Side-chain swaps in a nanobody against guanylate kinase

Target, guanylate kinase from a Bacillota bacterium: MKRRGFLIVLSGPSSAGKSTLLDMVLKMDAELCYSVSATTRSPRAGEKHGVDYFFHTEEHFMKMAGEGALLEWANYCGNWYGTPRQYVMEAIAEGKTVITDVNIDGARQLRRTLPEGVFVFLMPPSLGELRKRIVARGADSEESMNMRLAAAAEEISAVVDYDYCILNDDLEKAARQLLAIIWAERCRVSRMEFPAVL

Starting nanobody (VHH): DVQLQASGGGSVQAGGSLRLSCVASQNDVKFYLMGWYRQVPGSQRERVALIGEVQTNYAGSVEGRFTISRDNAKNSIYLQMNNLKPEDSAVYYCRADSNKVYWGQGTQVTVSS

Residues are numbered sequentially along each chain, without an antibody numbering scheme. All structures and all shifts in binding come from computation, and no measurement has checked them.

The site includes a helical stretch of the target carrying Glu58, Glu59, Met62, Lys63, Ala65, Gly66 and Glu67, followed by loop residue Gly68. Trp73 and Trp80 lie on strands, and another helix presents Asp105, Arg108, Gln109 and Arg112. The starting nanobody, the first lead, meets this surface with CDR1, CDR2 and framework residues Arg47 and Glu63.

The first round is N57R. The nanobody's Asn57, in CDR2, lies against target Trp73 and hydrogen bonds to its backbone. Predicted binding is greatly reduced, and the starting design stays. No reliable pose emerges, probably because arginine is too long to reproduce a bond made at such close range.

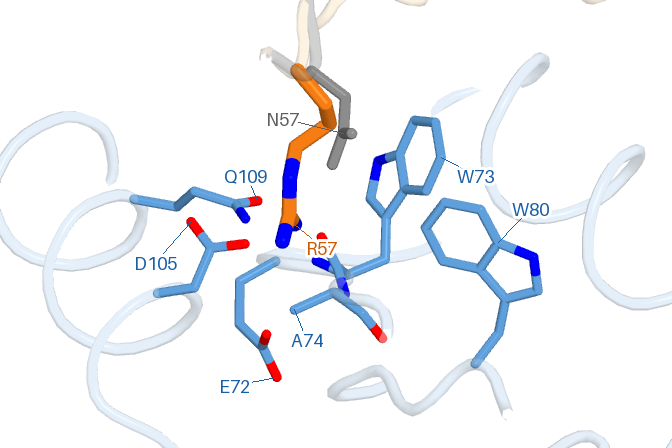
N57R laid onto the earlier pose, with the old side chain gray, the new one orange and target residues, including Trp73 and Gln109, blue. Only one of the repeated predictions is pictured each time, with dashes for its possible hydrogen bonds; some don't hold up in repeat predictions, and the text doesn't count them.

Next comes Y32L+L50V. In CDR1, Tyr32 covers target Met62, Lys63, Gly66 and Glu67, while CDR2's Leu50 rests on target Trp73. The pair ranks far lower and is dropped. The model cannot place this variant with confidence. Both swaps remove hydrophobic surface, but their effects cannot be separated.

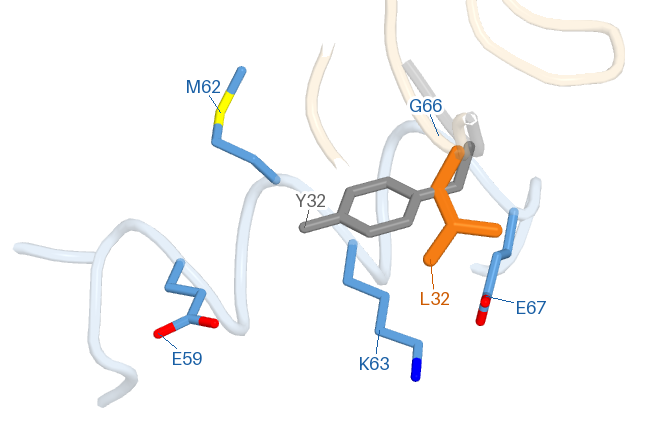
Y32L laid onto the earlier pose, with target Met62, Lys63, Gly66 and Glu67.

L33V shortens a CDR1 side chain that touches target Met62, Gly66 and Trp73. The swap is predicted to be beneficial, and this becomes the current lead. Val33 sits against Met62 and Ala65, and the smaller group may let the nanobody settle differently on the helix. Its Arg95 gains a salt bridge to target Glu58, while Glu53 stops pressing on the similarly charged target Glu67. The gain comes despite new like-charge approaches, of nanobody Arg47 to target Arg108 and nanobody Asp97 to target Glu58.

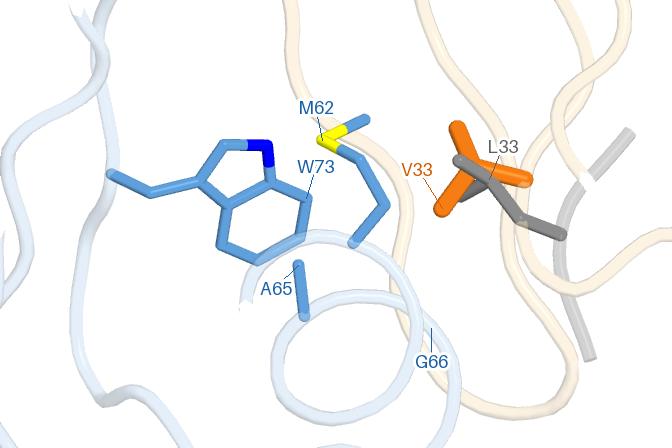
L33V with target Met62, Ala65, Gly66 and Trp73.

Y32L+E53R follows. In the current lead, Tyr32 touches target Lys63, and CDR2's Glu53 makes a backbone-to-backbone hydrogen bond with target Gly66. The variant is expected to be a much weaker binder and is set aside. Its pose is uncertain. Both rounds containing Y32L have gone badly, which suggests the aromatic ring matters, but each included another swap.

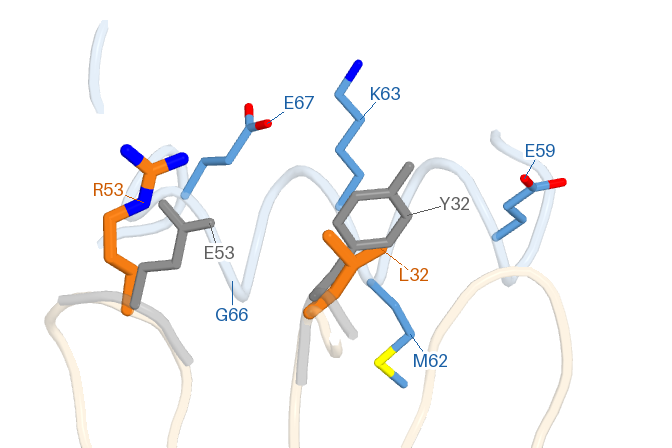
Y32L+E53R with target Glu59, Met62, Lys63, Gly66 and Glu67.

V54L+D97Y changes two loops. Val54 in CDR2 leans on target Glu67, and Asp97 in CDR3 touches target Met62 close to the negative charge of Glu58. The modelled interface deteriorates, so neither swap is kept. Leu54 extends to Gly68, Tyr97 hydrogen bonds to Glu58 and lies against it and Met62, and nanobody Arg47 meets target Trp80. These contacts look favorable and leave the decline unexplained.

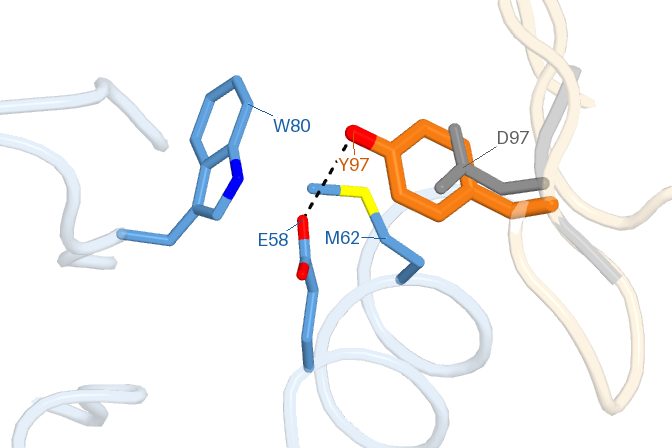
D97Y with target Glu58, Met62 and Trp80.

V54L is then made alone, again replacing the valine beside target Glu67. It ranks lower, and valine stays. Leucine once more touches both Glu67 and Gly68, so the added contact brings no benefit. Valine's branching near the backbone may better support the shape of CDR2. This swap could account for the previous result, leaving the effect of D97Y open.

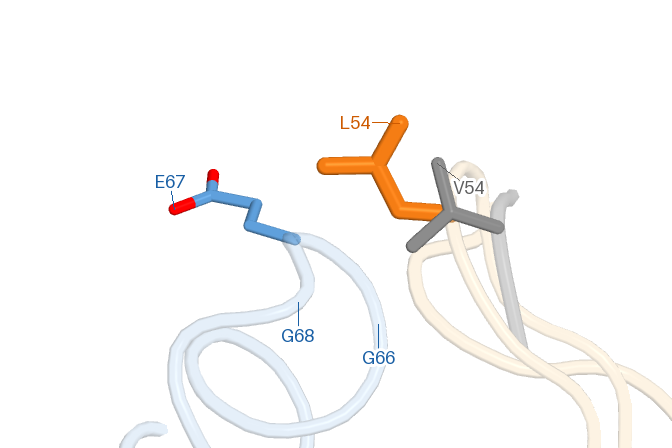
V54L with target Gly66, Glu67 and Gly68.

R95G removes the CDR3 side chain that forms the salt bridge with target Glu58. This is predicted to be strongly deleterious, and the current lead stands. No convincing complex is found. The lost charge pair is a likely cause, though glycine may also loosen the base of the loop.

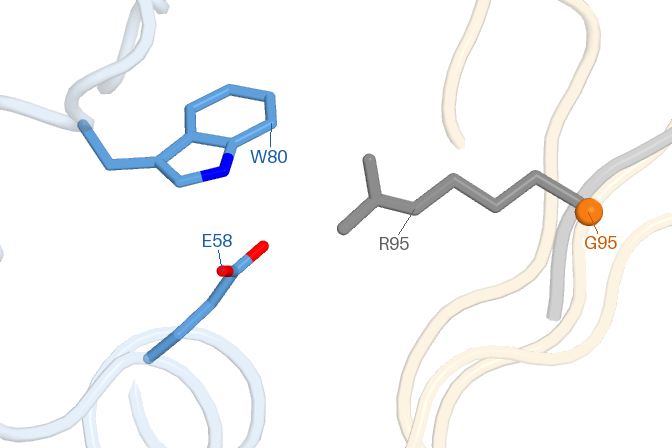
R95G laid onto the earlier pose, with target Glu58 and Trp80.

V33N puts an amide in place of the nanobody valine that contacts target Met62 and Ala65. Predicted binding falls sharply, and Val33 is retained. The variant has no dependable pose. Asparagine is close to valine in size, so the trouble is probably polarity: these nonpolar side chains offer an amide no hydrogen-bond partner.

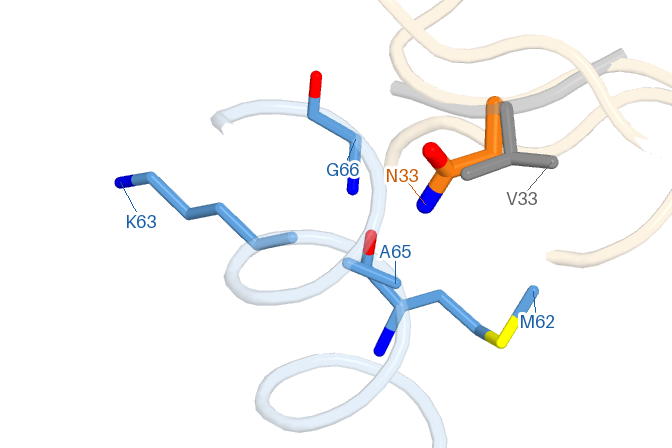
V33N laid onto the earlier pose, with target Met62, Ala65 and Gly66.

S98Y enlarges a CDR3 residue that only grazes target Glu59. The modelled interface improves, and the current lead now carries L33V+S98Y. Tyr98 itself hardly reaches the target, but the nanobody's Tyr32 gains contact with Glu59 and Met62. The effect may be indirect, through the positioning of CDR1, as the new ring's own contacts do not explain it.

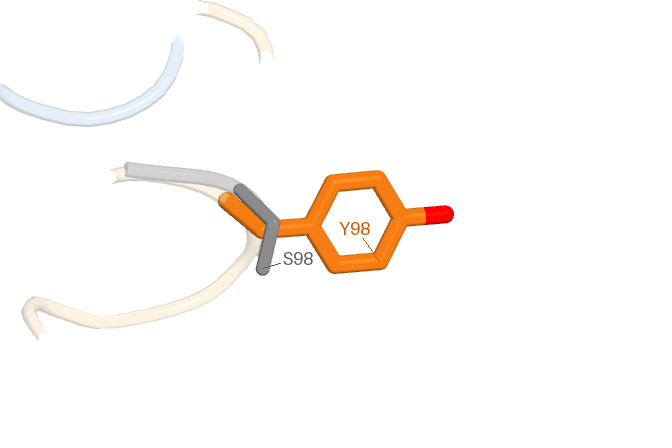
S98Y, with no target residue near enough to be drawn.

E53K+Q55N alters CDR2, where Glu53 bonds backbone to backbone with target Gly66 and Gln55 hydrogen bonds to the backbone of target Leu70. The variant ranks far lower and is not kept. Lys53 now bonds to the Ala65 backbone and touches Glu67 and Gly68. Asn55 hydrogen bonds to the Leu71 backbone, Gln109 and Trp73, and also lies against Trp73. Meanwhile the nanobody loses interactions present in the current lead: Tyr32 with target Glu59, the Arg47 salt bridge to target Asp105, and the Val54 backbone bond to target Gly66. The loop seems to find new partners at the expense of the wider fit.

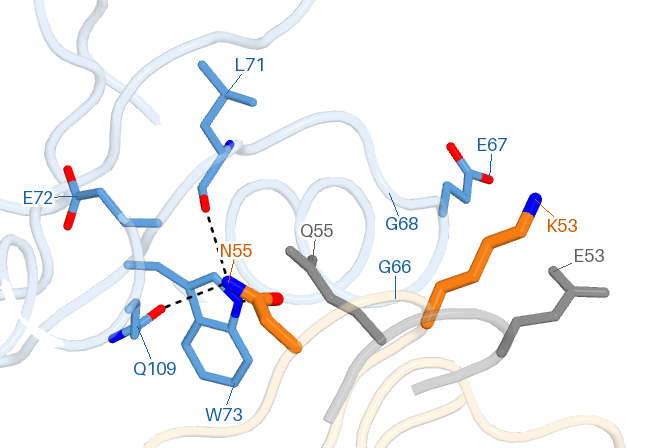
E53K+Q55N with target Gly66, Glu67, Leu71, Trp73 and Gln109.

V54L is tried on the lead containing Tyr98, where Val54 both touches target Glu67 and bonds to the Gly66 backbone. A much weaker binder is expected, and the swap is discarded. This time the model settles on no clear pose. With the loop's backbone held against the target, there may be even less tolerance for a longer side chain.

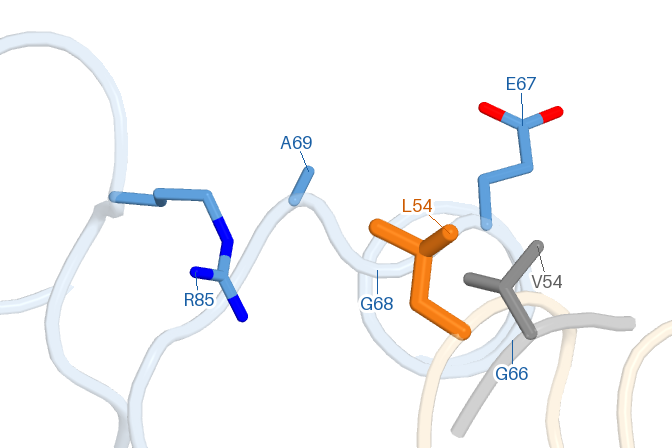
V54L laid onto the earlier pose, with target Gly66, Glu67 and Gly68.

Q55N+D97W replaces the CDR2 glutamine bonded to the target's Leu70 backbone and the CDR3 aspartate beside target Glu58 and Met62. Predicted binding is improved, and both swaps join the current lead. Asn55 hydrogen bonds to the Ala65 backbone. Trp97 hydrogen bonds to Glu58 and spreads across Glu58, Met62 and Trp80. Exchanging a repelling charge for a broad ring that donates a hydrogen bond is a plausible benefit, but neither swap is tested alone. Q55N is evidently tolerable here, which casts suspicion on E53K in the earlier pair.

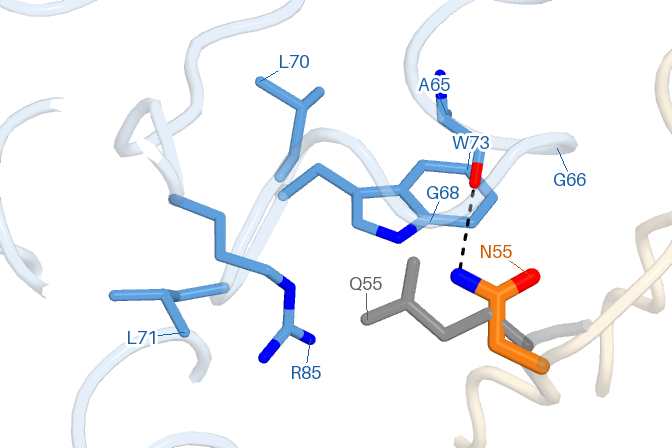
Q55N with target Ala65, Gly66, Leu70 and Trp73.

L50I moves the branch point of the CDR2 leucine resting on target Trp73. The swap is predicted to be highly deleterious, so Leu50 remains. No trustworthy pose is obtained. The two residues match in size and are both hydrophobic, which points to shape. Branching next to the backbone may fit poorly against the ring, consistent with the earlier pair containing L50V.

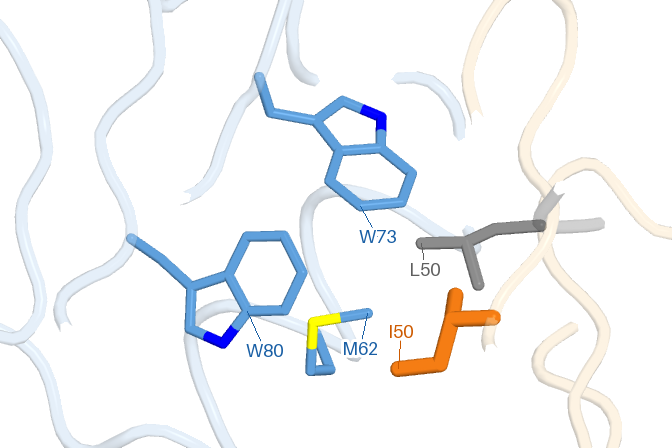
L50I with target Met62, Trp73 and Trp80.

G52R+N57S acts on CDR2 again. Gly52 just brushes target Gly66, while Asn57 lies on target Trp73 and hydrogen bonds to its backbone and to Gln109. The pair ranks far below the current lead and is dropped. The binding mode is unresolved. Arginine may find no room at position 52, serine may be too short to reach asparagine's partners, or both.

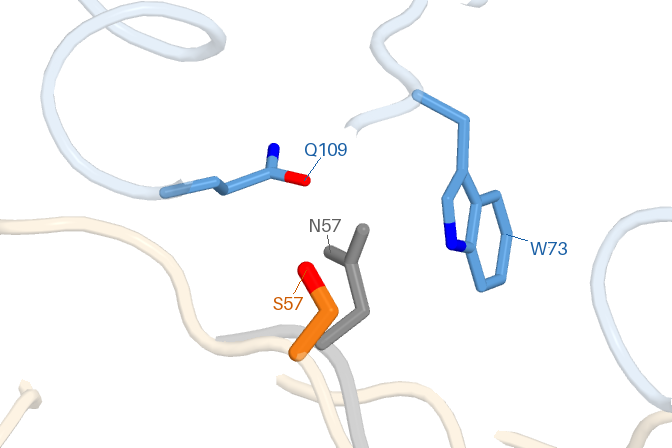
N57S laid onto the earlier pose, with target Trp73 and Gln109.

V33L restores the original CDR1 residue, at a point when Val33 contacts target Met62 and Trp73. The modelled interface deteriorates greatly, and valine is kept. Leu33 adds contact with Gly66, and nanobody Arg47 touches target Trp80. However, Tyr32 loses target Glu59 and Met62, and Val54 loses its backbone bond to Gly66. The extra bulk appears to hold the neighboring residues off the helix, in agreement with the earlier L33V result.

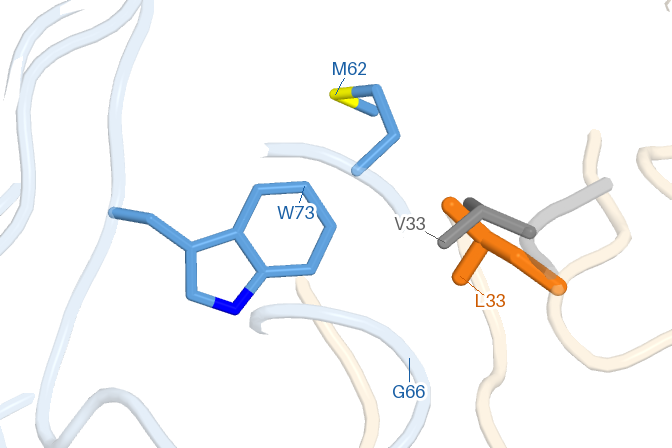
V33L with target Met62, Gly66 and Trp73.

The best design overall carries L33V+Q55N+D97W+S98Y. It ranks far higher than the start, and its interface is predicted with confidence.

Final sequence: DVQLQASGGGSVQAGGSLRLSCVASQNDVKFYVMGWYRQVPGSQRERVALIGEVNTNYAGSVEGRFTISRDNAKNSIYLQMNNLKPEDSAVYYCRAWYNKVYWGQGTQVTVSS

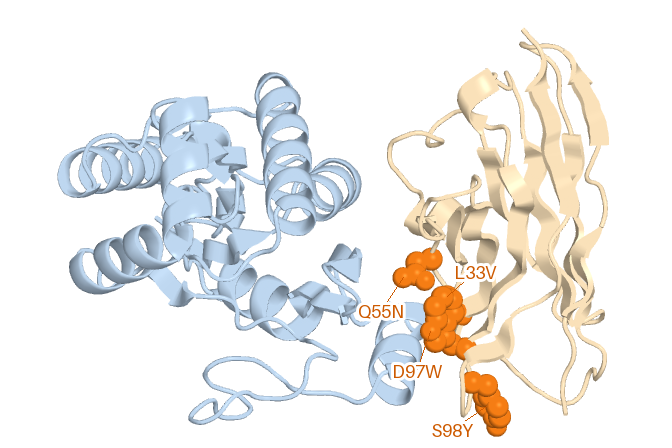
The whole final complex, with the target pale blue, the nanobody pale orange and side chains that differ from the start as orange spheres.

Against this target, the predictions favor a close hydrophobic fit around Met62 and Trp73, supplied by a small nonpolar Val33 and by Leu50, with an aromatic Tyr32 along the helix. They favor a compact CDR2, with Glu53 and Val54 bonded through their backbones to target Gly66, and the short amides Asn55 and Asn57 reaching the backbones of target Ala65 and Trp73. Target Glu58 pairs with positive Arg95 and the hydrogen-bond donor Trp97, although the support for Trp97 and Asn55 is joint. Tyr98 seems to help indirectly. The final model also pairs framework Arg47 with target Asp105 and Glu63 with target Arg108 and Arg112, though neither position is varied.

The predictions disfavor leucine or asparagine at nanobody position 33, isoleucine at 50, leucine at 54, arginine at 57 and the loss of Arg95. Leucine at 32 and positive residues at 52 or 53 are suspect only from paired swaps. Added contacts do not by themselves raise predicted binding, especially when they displace existing ones.